The target was an HPt domain-containing protein from Pseudomonadota, and the sequence used may be just one domain of it. The site was a largely helical surface where hydrophobic side chains lay among polar and charged ones.

Target sequence: MSESSINRKRSDFCNLEYLLVNLGRNQAAAERLIHLFLEGAPTLCARLETAAAQGDLPALKDALHDIRSSCVLFSGHRCLDQARKIEELVREQLLEASSGKAAPNWPSMSAPLILCIQCMATELADFLSDREG

Starting binder, a nanobody (VHH): QVQLQESGGGLVQAGGSLRLSCAAAGRTDDVLAMGWFRQAPGKEREFVGTMLRSTSFTYYADSVKGRFIISRDNAKNTVYLQMNSLKPEDTAVYYCAAGRRISRNDESYAYWGQGTQVTVSS

The two are predicted to dock like this:
Amino acid sequence: MSESSINRKRSDFCNLEYLLVNLGRNQAAAERLIHLFLEGAPTLCARLETAAAQGDLPALKDALHDIRSSCVLFSGHRCLDQARKIEELVREQLLEASSGKAAPNWPSMSAPLILCIQCMATELADFLSDREG
Amino acid sequence: QVQLQESGGGLVQAGGSLRLSCAAAGRTDDVLAMGWFRQAPGKEREFVGTMLRSTSFTYYADSVKGRFIISRDNAKNTVYLQMNSLKPEDTAVYYCAAGRRISRNDESYAYWGQGTQVTVSS
């Protein structure tokens, strides 16, 4: 019952070529990085979810920074674009806090990003399964 | 926009240890990776190691692997290079660098410190 048995193609959630070039094509280093991301991703998503539920702008900013770092690392342009959109709204809310404007619905905005990160994680796990060694 | 300052360099006997620090100040929102490079007199600048700010991931040049350890203190916005089992060949000016991606290539790092001298004597 492996995700690889569904033959799920790499769709657009990550691309490892740029990472490999930047690491001198050291595949073991790239795989270590993928493992660290997969181990940490549930905690990262929980940080975003909790910060969003609490309306905690500094915590949102911190979680989004770490999410953006992962997106850049794995060339996850879809997830990167979503993270940047939310980051911009957080920045605007911080600058306009005294204006009386209603805050965005952070949970509603964050949920698609959490799903995107989970899709990226699935694709990265498939890369590891394909590389027996 | 980002200022990096190395410290902790000095003279040390072969086999000894030294810890370098790199403090970052300014707008660090787009700094996603920190790197250490070194340059010996008359040689090209060479990669030592790099670390992501968001995870414990590190990646080292083969010449220092197992002897050097990069760590960080996010509260102080500081990255460290612990250098153990030092050799005369490690003598160089050590530079801290900051960039938007993890890389062994110095061209990927937009911000650089002024360097700190490490001299390892026999």

Every structure and binding effect here was computed rather than measured. Numbering is sequential along each chain and follows no antibody scheme.

At the outset, the nanobody's CDR1 lay against the target's His65 to Val72 stretch, its CDR2 reached across to the region from Leu23 to Leu36, and its CDR3 met the target around Tyr18, Asn22 and Leu23. Each variant was made from the current lead, initially this starting design, and compared with it.

The first variant was S56D+F57R, in CDR2. Ser56 had only grazed target Leu36, while Phe57 had rested against target Ala29, Arg32, Leu33 and Leu36. The pair was predicted to impair binding severely, and the nanobody could no longer be placed reliably. Trading an aromatic ring for a positive charge beside leucines and an arginine was a plausible cause, but the aspartate may have contributed.

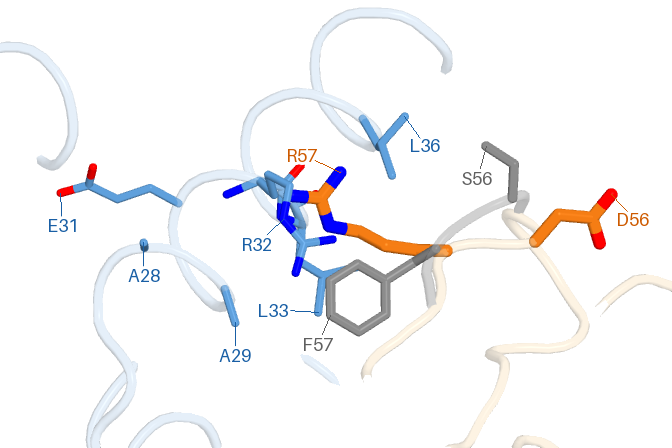
S56D+F57R overlaid on the earlier pose near target Ala29, Arg32, Leu33 and Leu36, with old side chains in gray, new ones in orange and target residues in blue. Throughout, dashed lines are the polar contacts of just the one model drawn; only those that persist from model to model count as bonds in the text.

L52Y changed a CDR2 leucine that lightly touched target Leu33 and Leu73. This variant ranked far lower than the starting design. With no dependable pose to inspect, one could only infer that the space beside those leucines did not suit a larger ring with a polar tip.

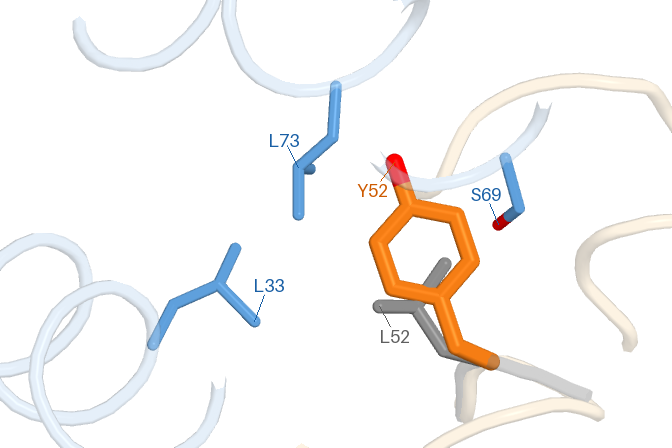
L52Y superimposed on the earlier pose, with target Leu33, Ser69 and Leu73.

In CDR1, L32F replaced a leucine that sat against target His65, Ser69 and Val72. Predicted affinity rose sharply, and the variant became the current lead. Phe32 kept those partners and also reached target Arg68, while binder Arg100 now leaned on target Val72 and came near Arg68. The broad, flat ring probably covered this helical face more fully than leucine had.

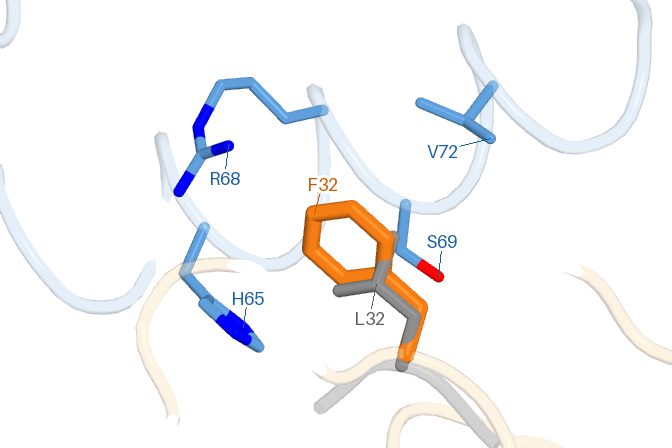
L32F beside target His65, Arg68, Ser69 and Val72.

R100E reversed the charge of that CDR3 arginine, which lay on target Val72 and close to the like charges of target Arg68 and Arg84. The modelled interaction stayed about the same, so Arg100 was retained. Glu100 made only marginal contact with Val72; any relief from repulsion may have been offset by lost packing.

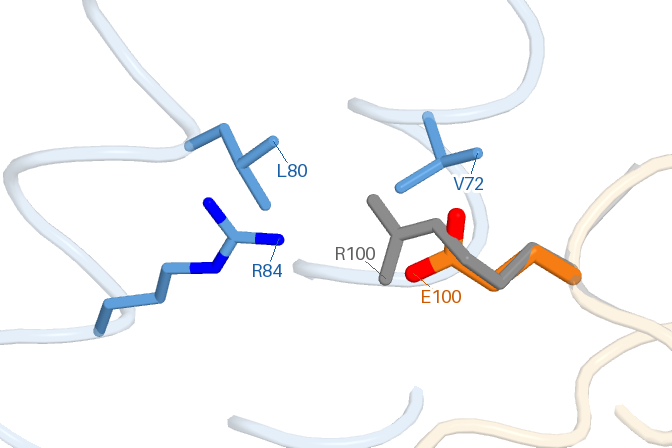
R100E with target Val72, Leu80 and Arg84.

Further along CDR3, I102R replaced an isoleucine nestled against target Leu19 and Leu73. Predicted affinity fell steeply, and no convincing pose emerged. A charged group is costly to strip of water, and these leucines presumably offered nothing in compensation.

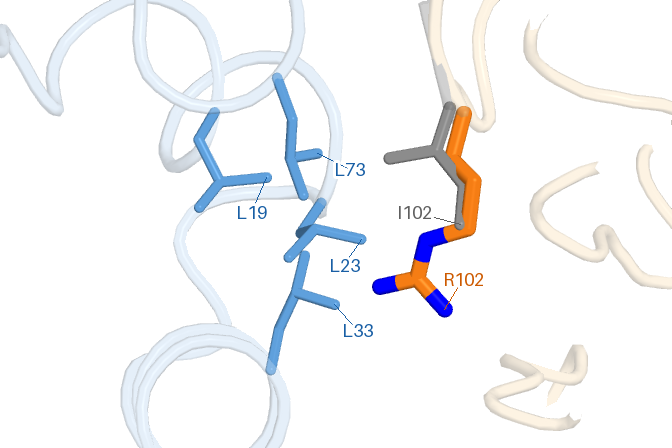
I102R laid onto the earlier pose among target Leu19, Leu23, Leu33 and Leu73.

I102R+N105T combined the same replacement of that packed isoleucine with a mutation at CDR3 Asn105, which had brushed target Val21 and Asn22. The variant ranked far below the current lead, and its placement was uncertain. Since I102R alone had done likewise, the arginine was explanation enough, and the threonine evidently did not rescue it.

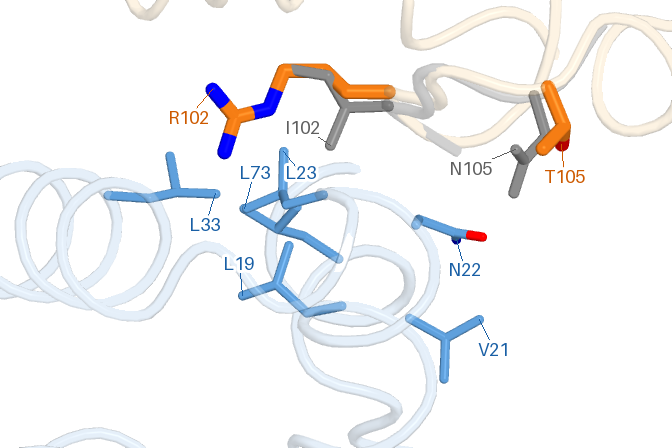
I102R+N105T on the earlier pose, with target Leu19, Val21, Asn22 and Leu73.

Y59F removed the hydroxyl from a CDR2 tyrosine that hydrogen-bonded to the backbone of target Leu23 and lay against Leu23, Asn26 and Ala29. Predicted binding was essentially unchanged, and the current lead kept its tyrosine. Phe59 preserved the packing without the hydrogen bond, suggesting that the hydroxyl added little.

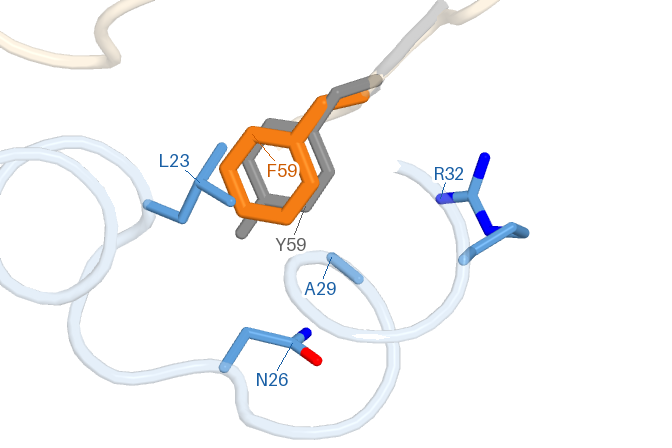
Y59F next to target Leu23, Asn26 and Ala29.

S103L put a leucine in place of the small CDR3 serine that contacted target Asn22. The modelled interaction became much weaker. There was no trustworthy pose, but a bulky hydrophobic group may have crowded the polar Asn22, perhaps disturbing its backbone hydrogen bond with binder Arg104 as well.

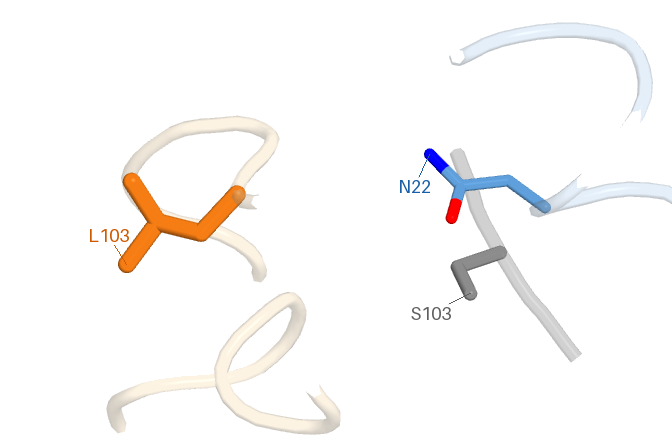
S103L overlaid on the earlier pose at target Asn22.

Back in CDR1, D30T replaced the aspartate that formed a salt bridge with target Arg68. The mutation was predicted to impair binding greatly and left the nanobody's position unresolved. Threonine cannot supply a negative charge, so the loss of that ion pair was the likely reason.

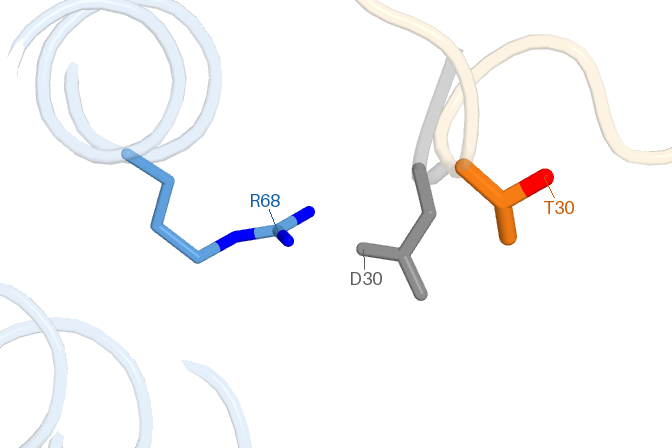
D30T superimposed on the earlier pose beside target Arg68.

S56F+N105D altered two peripheral residues: Ser56 in CDR2 had skimmed target Leu36, and Asn105 in CDR3 had skimmed target Val21 and Asn22. The variant ranked lower than the current lead. Neither new side chain held a steady contact with the target. The contacts lost were so light that they did not really explain the drop, and neither mutation could be singled out.

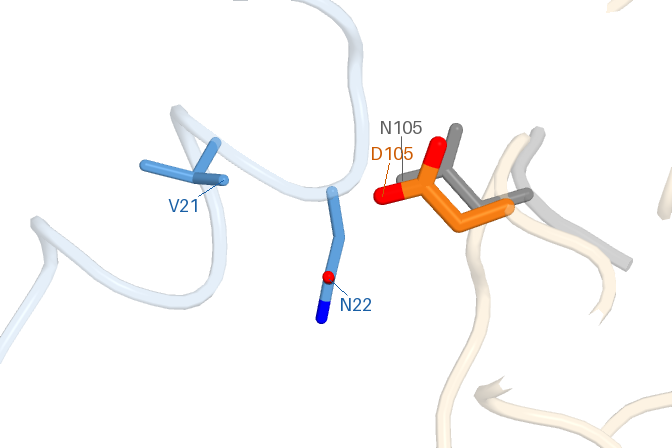
N105D with target Val21 and Asn22.

L52T shortened the CDR2 leucine, which in the current lead made glancing contact with target Leu33, Ser69 and Leu73. A large fall in predicted affinity followed. Thr52 nevertheless packed against Leu73, so the contacts gave no clear explanation. Taken with L52Y, the result suggested that this position needed something close to leucine in both size and hydrophobicity.

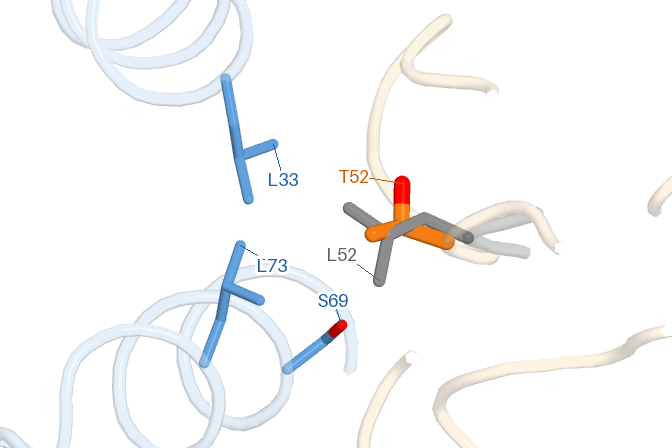
L52T near target Leu33, Ser69 and Leu73.

T55L changed a CDR2 threonine that had no stable contact with the target. It was predicted to improve binding and joined L32F in the current lead. Leu55 lightly touched target Leu33, Leu36 and Leu73. Meanwhile, binder Leu52 settled more firmly on target Leu33 and Leu73, and binder Arg101 gained a hydrogen bond to the backbone of target Val72. The added leucine probably helped complete a hydrophobic cluster spanning both proteins.

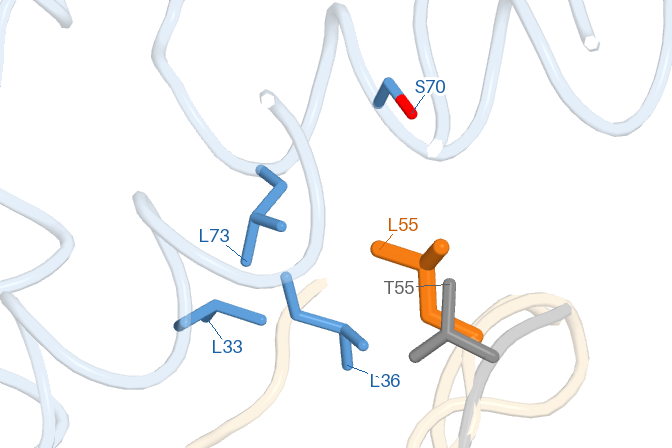
T55L with target Leu33, Leu36, Ser70 and Leu73.

R53L+I102L paired a mutation at CDR2 Arg53, which had no persistent target partner, with one at CDR3 Ile102, by then only loosely touching target Leu19, Asn22 and Leu73. The modelled interaction got stronger, and both mutations were carried forward. Leu102 packed against target Leu73, whereas Leu53 still found no steady partner, and binder Leu52 lost its packing on target Leu33. Leucine's different branching may have fitted better at position 102, but an indirect effect of R53L could not be excluded.

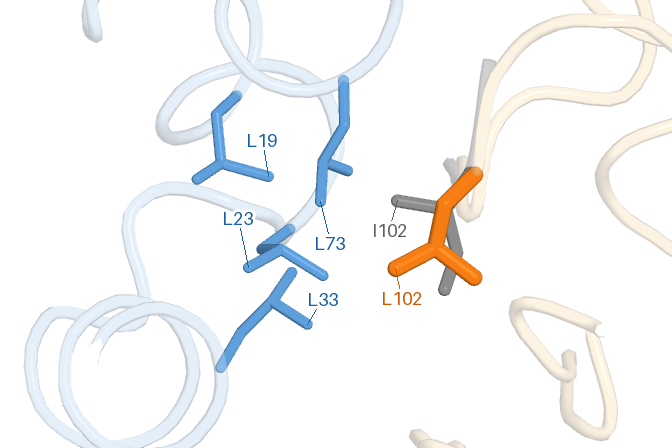
I102L among target Leu19, Leu23, Leu33 and Leu73.

F32E+F57Y changed two of the binder's rings. Phe32 had covered target His65, Arg68, Ser69 and Val72, and Phe57 had lain on target Arg32, Leu33 and Leu36. Against the current lead, predicted affinity fell a long way. Glu32 formed hydrogen bonds to target His65 and Ser69 and a salt bridge with Arg68, while Tyr57 kept its packing and hydrogen-bonded to the backbone of target Ala29. Binder Leu102 also gained contact with target Leu23.

However, position 32 no longer covered Val72, binder Asp29 and Asp30 lost their backbone hydrogen bond and salt bridge to Arg68, and binder Ser54 lost its packing on target Asp66. The glutamate may have competed for Arg68 while giving up the ring's packing, although neither mutation was tested alone.

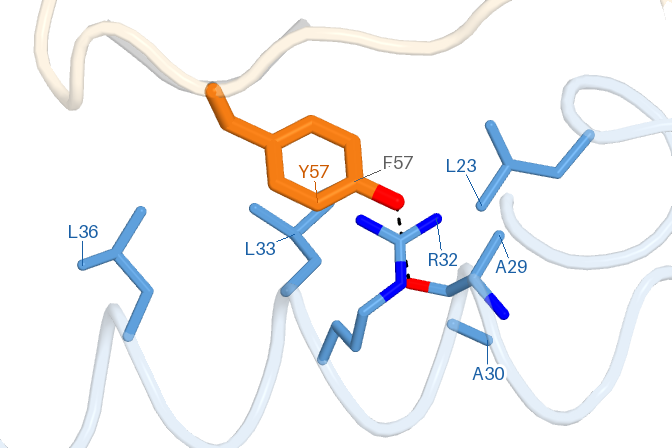
F57Y beside target Ala29, Arg32, Leu33 and Leu36.

R101E reversed the charge of a CDR3 arginine that lay against target Val72 and hydrogen-bonded to its backbone. The variant ranked about level with the current lead and was not adopted. Glu101 only grazed target Asn22 and Val72, while binder Arg104 gained packing on target Leu23. Either the contacts of Arg101 were worth little, or that gain made up for them.

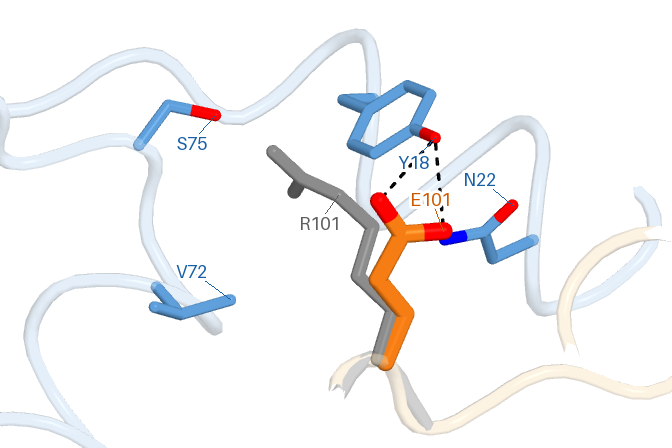
R101E with target Tyr18, Asn22, Val72 and Ser75.

The best design overall therefore carried L32F+R53L+T55L+I102L. It ranked far higher than the starting nanobody, and its interface was predicted with confidence.

Final sequence: QVQLQESGGGLVQAGGSLRLSCAAAGRTDDVFAMGWFRQAPGKEREFVGTMLLSLSFTYYADSVKGRFIISRDNAKNTVYLQMNSLKPEDTAVYYCAAGRRLSRNDESYAYWGQGTQVTVSS

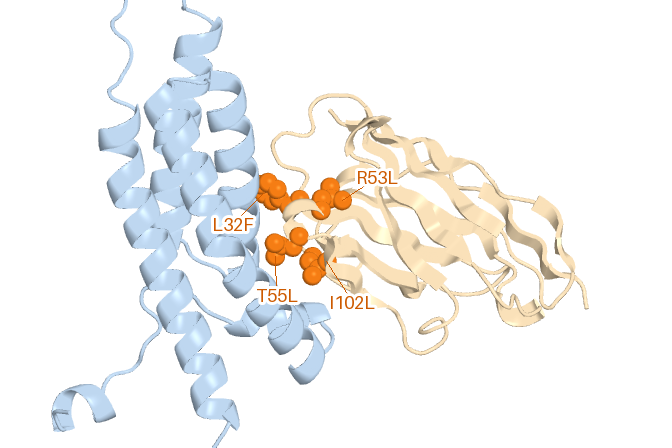
The whole final complex, with the target in pale blue, the binder in pale orange and the side chains that differ from the start as orange spheres.

For this target, the predictions favored well-fitted hydrophobic packing bordered by specific polar contacts. In CDR1, that meant a phenylalanine at position 32 over the target's His65 to Val72 helix, and an aspartate at 30 to pair with target Arg68. In the hydrophobic center, binder leucines at 52 and 102 met target Leu73, and a leucine at 55 ended up against target Leu36 and Phe37. Aromatic rings at binder positions 57 and 59 covered the target's Leu23 to Leu36 region, and a small serine at 103 hydrogen-bonded to target Asn22. The hydroxyl at binder position 59 and the sign of the charge at 100 or 101 mattered little.

The predictions argued against putting arginine into the binder's hydrophobic contacts, clearly at 102 and possibly at 57. They also disfavored tyrosine or threonine at 52, a bulky leucine at 103 and removal of the acid at 30. New hydrogen bonds and salt bridges did not guarantee higher predicted affinity when existing packing and pairings were lost along the way.